The target is an EF-hand domain-containing protein from Hamadaea.

Target sequence: MLTTEGRRLLTAKLDRRFDLLDVDGDGHLGARELDDLAMGIAAGFDVPLDAPTAVALRQAYARIWSELSQLDADGDGLISRGQYVDAWLREAEQPGLLADLVRTCAEAVAAVAGAEGDFYEPAFVRLQALSGAHPDQGAAAFARLDTDHDGMVSVAQFADAYVDFFTSENPTAPGNALFGRIEPW

Starting binder sequence: SKSNFDQEELKEILEMLQRQLKMFQRLYSEAVEDGSPEYYIEVVREQIIKTKQAYIDYSEELEEVKKENGQ

Here is the predicted structure of the unmutated complex.
Amino acid sequence: MLTTEGRRLLTAKLDRRFDLLDVDGDGHLGARELDDLAMGIAAGFDVPLDAPTAVALRQAYARIWSELSQLDADGDGLISRGQYVDAWLREAEQPGLLADLVRTCAEAVAAVAGAEGDFYEPAFVRLQALSGAHPDQGAAAFARLDTDHDGMVSVAQFADAYVDFFTSENPTAPGNALFGRIEPW
Amino acid sequence: SKSNFDQEELKEILEMLQRQLKMFQRLYSEAVEDGSPEYYIEVVREQIIKTKQAYIDYSEELEEVKKENGQ
Repeated sequence: MLTTEGRRLLTAKLDRRFDLLDVDGDGHLGARELDDLAMGIAAGFDVPLDAPTAVALRQAYARIWSELSQLDADGDGLISRGQYVDAWLREAEQPGLLADLVRTCAEAVAAVAGAEGDFYEPAFVRLQALSGAHPDQGAAAFARLDTDHDGMVSVAQFADAYVDFFTSENPTAPGNALFGRIEPW
Repeated sequence: SKSNFDQEELKEILEMLQRQLKMFQRLYSEAVEDGSPEYYIEVVREQIIKTKQAYIDYSEELEEVKKENGQ
């Protein structure tokens, strides 16, 4: 069960994520926005879009869209901000398939980024820019994930942070700044 | 090298790369205006270069596929 403050934090994070995905600012998401992000990440790391790691990343985002689009009552291939936020809030209350798909997606991102078990700060900053987020907070987020201060974050730590962004009520979770600053309510 | 994409897939990829380029150009302009750290501006500049190169590469593949289709 989500607390009142936890729900407010999660809503703020999810609104931020939606804003970054809704490049046109029309208040809706379709499959294109998620596939654009997948292809953009692969291209940004110089991975050919038909290479196995790029295909896996595009498939990971397509599976997330398949789950989100089940809320498309009109069948028009679009979901609203409210539908997006509500889907993730329900997931955070009772974690299941969406949380598992996000973890798989984070692992696919790491594979595209060339992480053979560890992330370095430059790759993390590049990933934030590819997501359209300002990375001023990326170095701080990376530093918080890098608990032994060796300049590396494991793929498992990255995937945990990714899942925590969508599901954690903890106001100090390292993953909260994954996609930029969250304005307090 | 030659990909496995057909003509319509290549067109979609090129459109995606154009949207990405616009996003990075906007981020670059905003970063310079806001006085963002130089390391961030440098990352965005690198992404602009990479996106332009990918566009060139996939444009060349599209032209090859068009020739194979008799266009």

All structures and binding effects described here are computed predictions, and none has been measured.

## Round 1: Q47E

Q47E leaves predicted binding essentially unchanged. In the binder's second helix, Q47 donates a hydrogen bond to the backbone of target G44 and lies against target L130. Glutamate gives up both contacts and forms a salt bridge with target R126, an exchange that may roughly balance out. The starting design remains the running best.

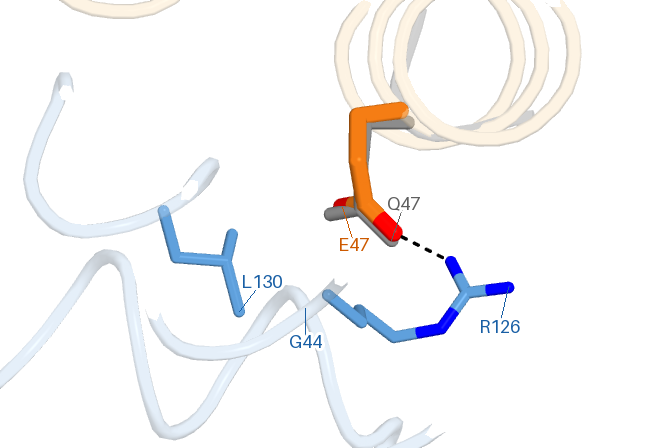
The Q47E edit is shown near target G44, R126 and L130, with the old side chain in gray, the new one in orange and target residues in blue. Here and below, any dashes link polar atoms that lie close in one sampled model; the text follows the consensus of the predictions, so the two can differ.

## Round 2: S3A+L17K+E46R+K50Y

S3A+L17K+E46R+K50Y brings a large predicted loss. The variant cannot be placed reliably on the target, so only the old contacts offer clues. Binder S3 and L17 only graze the target, whereas E46 and K50 in the second helix form salt bridges with target R126 and D46, respectively. Arginine at 46 would face a like charge, and tyrosine at 50 has no charge to offer. Losing these pairings is a plausible cause, although no edit is tested alone, and none is kept.

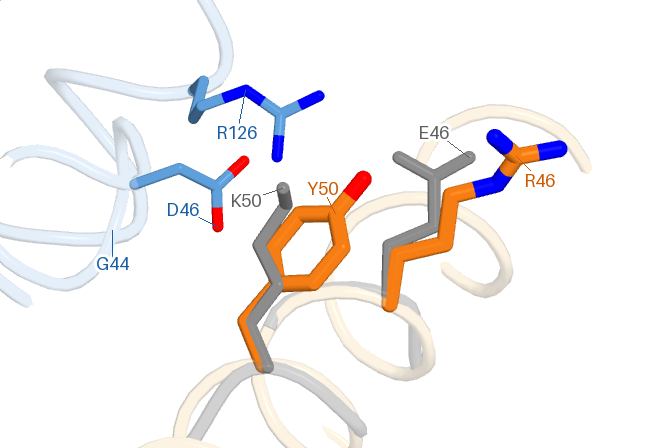
K50Y and E46R are shown with target G44, D46 and R126, with the variant laid onto the earlier design's pose.

## Round 3: F5L+L27I+E46S+Q47D

With F5L+L27I+E46S+Q47D, the binder is predicted to bind far more weakly. Again, no dependable binding arrangement emerges. In the running best, F5 in the opening loop rests on target L49 and D50, and L27 in the first helix on target G132. The edits shrink the former and reshape the latter, while removing the charge with which binder E46 pairs with target R126 and the amide with which binder Q47 bonds to target G44. Disturbing several sites at once may be too much, and the variant is set aside.

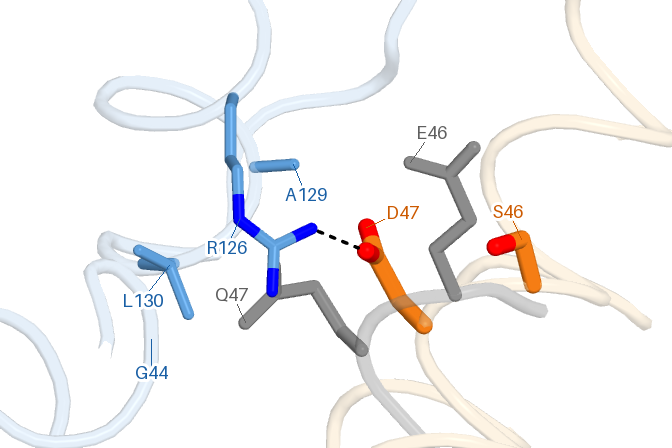
Q47D and E46S appear alongside target G44, R126, A129 and L130.

## Round 4: F5I+F24G

F5I+F24G gives a predicted loss. Binder F5 covers target L49 and D50, and binder F24, in the first helix, meets target L130; neither replacement holds a steady contact. The binder shifts, and its N4 and Y58 lose their hydrogen bonds to target D50 and L49. The two rings probably help seat the binder on nonpolar patches, though their separate contributions are unknown. Both phenylalanines stay.

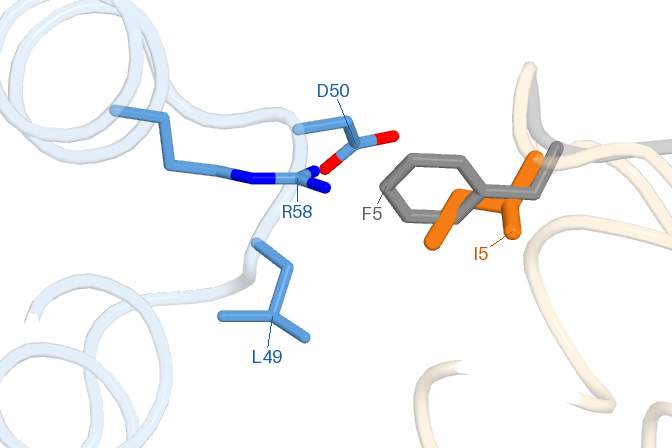
F5I is shown beside target L49, D50 and R58.

## Round 5: Y40S

Y40S produces a large predicted gain. In the binder's second helix, Y40 lies against target H134 and P135, while the much smaller serine sits against P135 and D136 of the same loop. Elsewhere, binder Q20 gains a hydrogen bond to the backbone of target G40, binder F24 reaches target A129, and binder V43 replaces Y39 against target V125. The tyrosine may have been too bulky for this spot, keeping the surrounding surfaces from settling together. This variant becomes the running best.

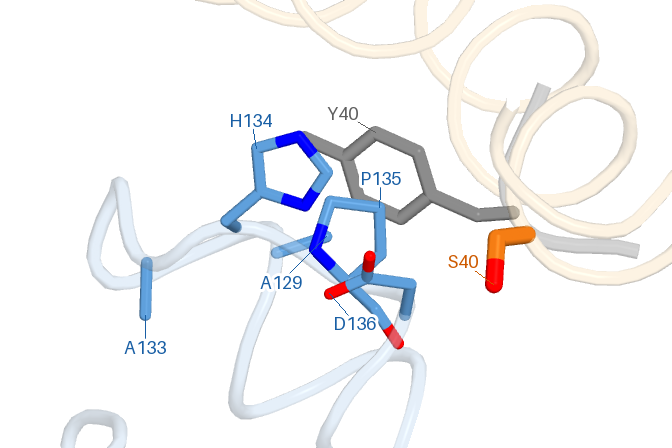
Y40S is shown with target A129, A133, H134, P135 and D136.

## Round 6: N4F

N4F makes no appreciable difference to predicted binding. Binder N4, in the opening loop, makes a backbone hydrogen bond to target D50, whereas phenylalanine simply leans on that residue. The bond from binder Q20 to target G40 also disappears. An aromatic ring seems to have little to gain beside this acidic residue, and the edit is not retained.

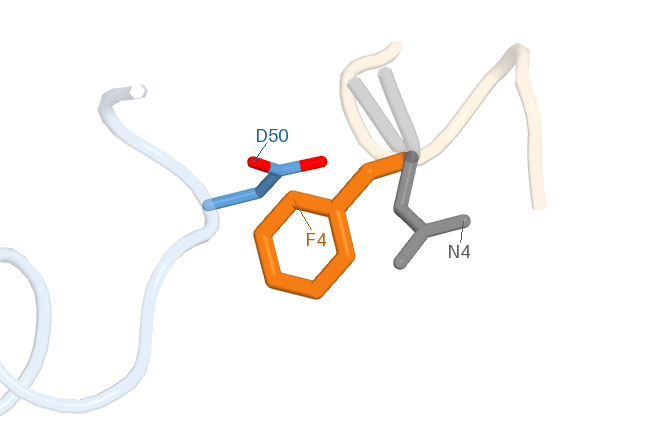
N4F is shown next to target D50.

## Round 7: M16F+L17Y+D34E+S40A

M16F+L17Y+D34E+S40A is predicted to bind more tightly than the running best. In the binder's first helix, F16 keeps the methionine's contacts with target D36 and M39 and adds target G40. Next to it, Y17 lies against target A43 and L49, where leucine only brushed A43. Binder A40 preserves the serine's contacts with target P135 and D136, so the hydroxyl appears dispensable. Binder E34 comes near the like charge of target D136, which is unlikely to help.

Binder M23 also picks up target V23, and binder K50 bonds to the backbone of target G44, while binder Q20 loses touch with target G40. Broader coverage of the target helix by the new rings is a reasonable explanation, but the round cannot assign credit. All four edits enter the running best.

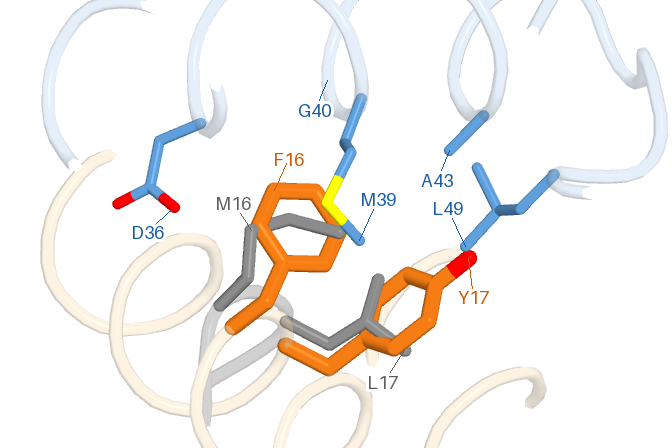
M16F and L17Y are shown with target D36, M39, G40, A43 and L49.

## Round 8: E30D+E33K

For E30D+E33K, predicted binding stays level. Binder E30, in the first helix, both touches and hydrogen bonds to target H134; the shorter aspartate keeps the touch without the bond. Binder position 33 has no lasting target contact with either charge. The hydrogen bond therefore seems to contribute little, and the running best is unchanged.

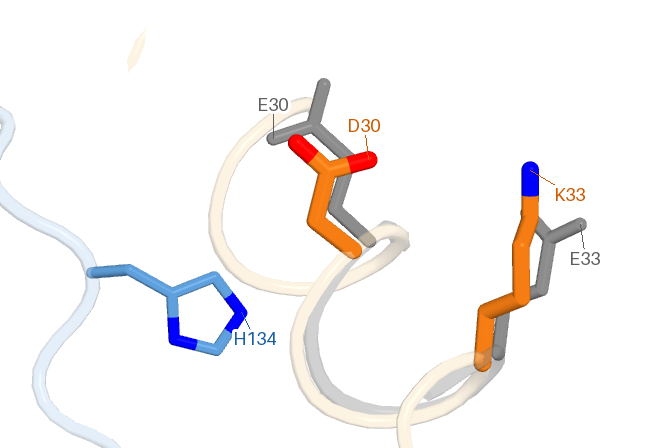
E30D and E33K are shown with target H134.

## Round 9: F5R+R19V+L27Y+E30T

A large predicted loss follows F5R+R19V+L27Y+E30T. Arginine at binder position 5 abandons target L49 and D50. Valine at 19, in the first helix, still touches target D36 but cannot form the arginine's salt bridge. Binder L27 fits against target A129 and G132 through H134, whereas the larger tyrosine lies over target L130 through G132, and threonine at 30 loses target H134.

The binder moves on the surface, and its I13 leaves target L49. A new salt bridge between binder K22 and target D24 apparently cannot compensate. The loss cannot be traced to one edit, and all are dropped.

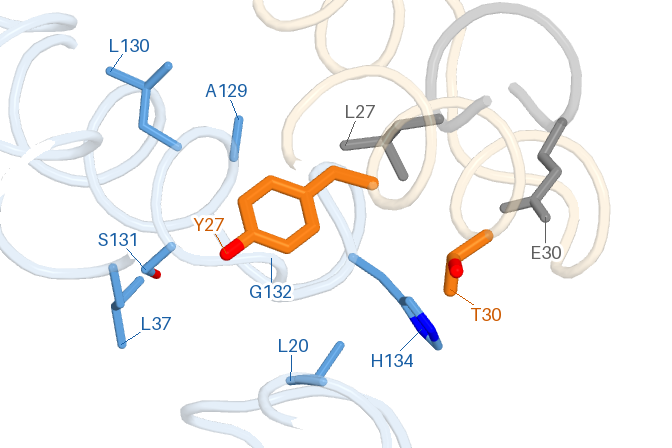
L27Y and E30T are shown among target L20, L37, A129, L130, S131, G132 and H134.

## Round 10: F5Y+E30S

F5Y+E30S yields neither a predicted gain nor a loss. Tyrosine at binder position 5 gives up the phenylalanine's contact with target L49, but stays on target D50 and hydrogen bonds to its backbone. Serine at 30 retains a hydrogen bond to target H134 with less surface contact than glutamate. The result suggests that position 5 accepts another aromatic ring and that position 30 needs no charge. Neither edit is adopted.

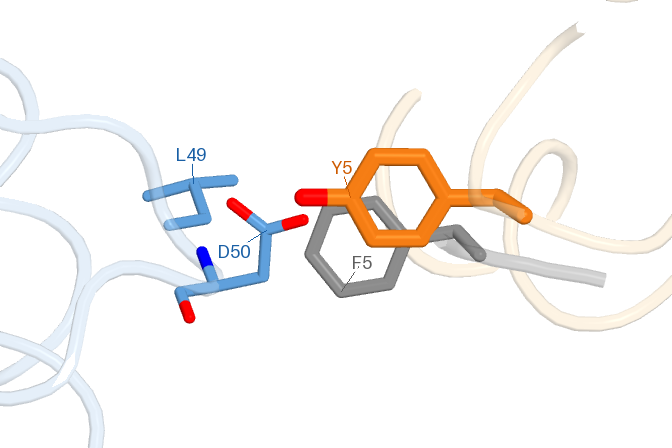
F5Y is shown beside target L49 and D50.

## Round 11: F16L+F24Q+L27F+Y58H

The F16L+F24Q+L27F+Y58H variant is predicted to bind much more weakly. Of target D36, M39 and G40, which binder F16 spans, leucine retains only M39. Polar glutamine at 24 leaves target L130, and the bulkier phenylalanine at 27 meets target S131 and G132 while losing A129, A133 and H134. Histidine at 58, in the second helix, loses the tyrosine's faint contact with target L49.

The binder changes position, pulling its N4 and F5 off the target. New polar contacts form, but they seem a poor substitute for the lost nonpolar fit. The running best stands.

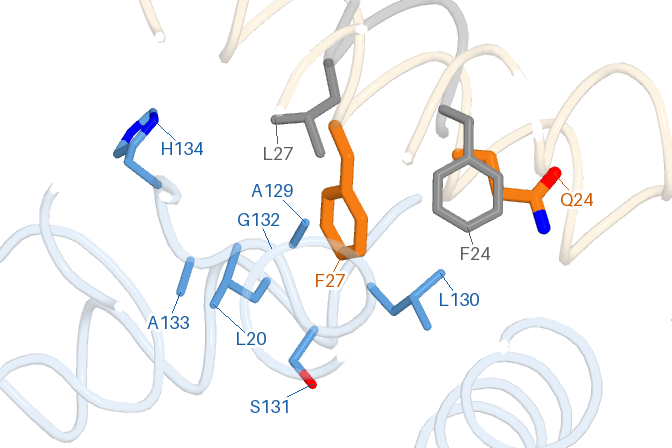
L27F and F24Q are shown with target L20, A129, L130, S131, G132, A133 and H134.

## Round 12: E30D

E30D alone is predicted to bind about as well as the running best. The binder's aspartate hardly reaches target H134, losing both the hydrogen bond and the close contact made by glutamate. As in round 8, this interaction appears expendable. Binder E30 is nevertheless retained.

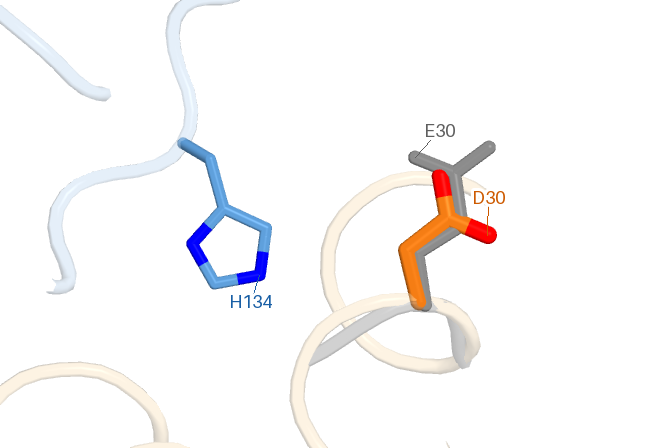
E30D is shown near target H134.

## Round 13: E15A+A54G

E15A+A54G brings a predicted gain. Neither binder position, 15 in the first helix or 54 in the second, contacts the target steadily before or after. Elsewhere, binder Y58 settles against target L49, and binder K50 loses its hydrogen bond to the backbone of target G44. Removing a negative charge near an acidic target, or a small adjustment between the binder's helices, might help, but the contacts do not explain the result. Both edits are carried into the running best.

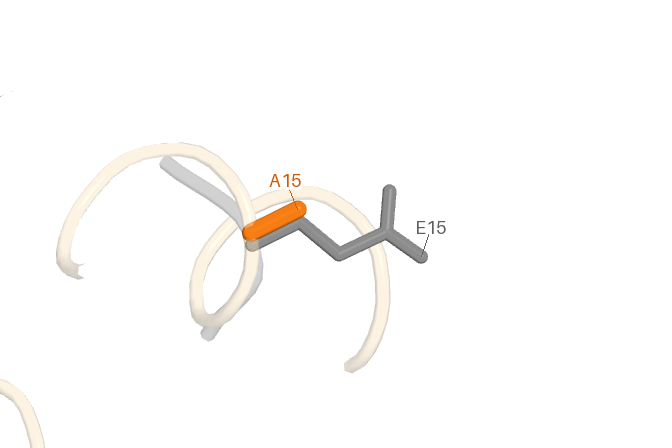
E15A is shown with no target residue close enough to be drawn.

## Round 14: F16L

On its own, F16L causes a large predicted loss. Leucine at binder position 16 still touches target D36 and M39 but no longer reaches G40. Binder E46 regains its salt bridge with target R126, and binder K50 its bond to target G44, without rescuing the variant. Glycine leaves an open spot on the target helix, which a flat ring probably covers better than a shorter, branched side chain. This may also account for part of the loss in round 11. Binder F16 stays.

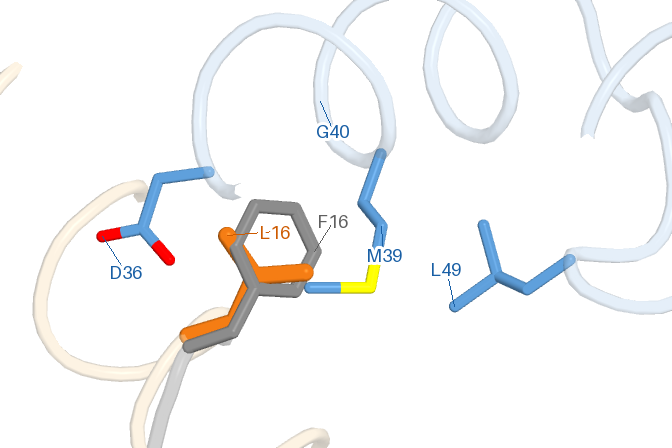
F16L is shown against target D36, M39, G40 and L49.

## Round 15: F5L+R19Q+F24L+Y39R

F5L+R19Q+F24L+Y39R results in a large predicted loss. Leucine at binder position 5 lets go of target L49 and D50, and leucine at 24 leaves target L130 and only skims A129. Glutamine at 19 trades the salt bridge with target D36 for a hydrogen bond to target D24. Binder Y39, in the second helix, rests on target V125 and hydrogen bonds to the backbone of target P135, D136, G138 and A139; arginine preserves none of this. Any of these changes could contribute, and the variant is not kept.

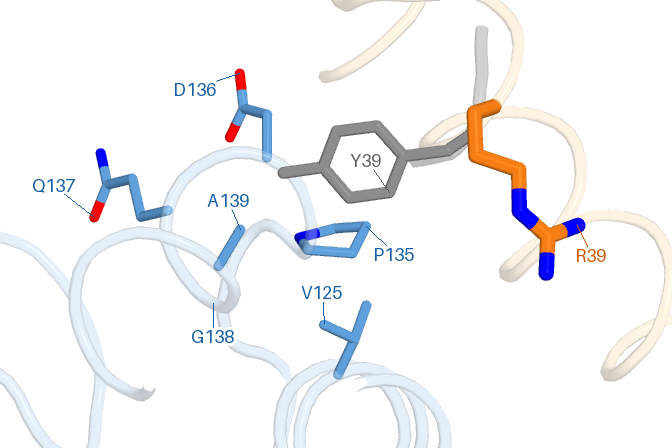
Y39R is shown with target V125, P135, D136, Q137, G138 and A139.

## What the predictions favor

The best design overall is that of round 13, which differs from the start by E15A+M16F+L17Y+D34E+Y40A+A54G. It is predicted to bind far more tightly than the starting design, with a confidently modelled interface.

Final binder sequence: SKSNFDQEELKEILAFYQRQLKMFQRLYSEAVEEGSPEYAIEVVREQIIKTKQGYIDYSEELEEVKKENGQ

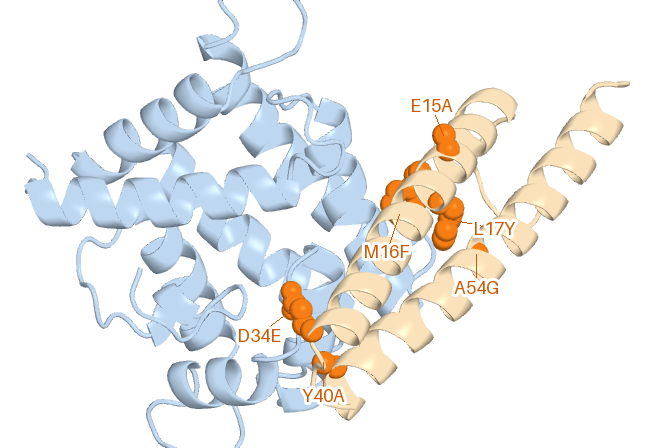
The final complex is shown with the target in pale blue, the binder in pale orange and the side chains that differ from the start as orange spheres.

The clearest preferences come from single edits. The predictions favor phenylalanine over leucine at binder position 16, across target D36, M39 and G40, and a small residue such as serine or alanine at position 40, against target P135 and D136.

Other preferences rest on contacts and combined edits, and are less certain. Aromatic side chains suit binder position 5 by target L49 and D50, position 17 by target A43, position 24 by target L130, and position 39, where tyrosine meets target V125 and the backbone of the nearby loop. Leucine suits position 27 beside target G132. Binder R19 and K50 supply positive partners for target D36 and D46, while binder positions 4, 30, 33 and 47 tolerate the changes seen in the neutral rounds.

The predictions argue against a bulky ring at binder position 40 and, more tentatively, at 27, and against replacing the interface aromatics with smaller or charged residues. They favor preserving a close fit to the target's nonpolar patches, since new salt bridges and hydrogen bonds do not rescue the variants that lose it.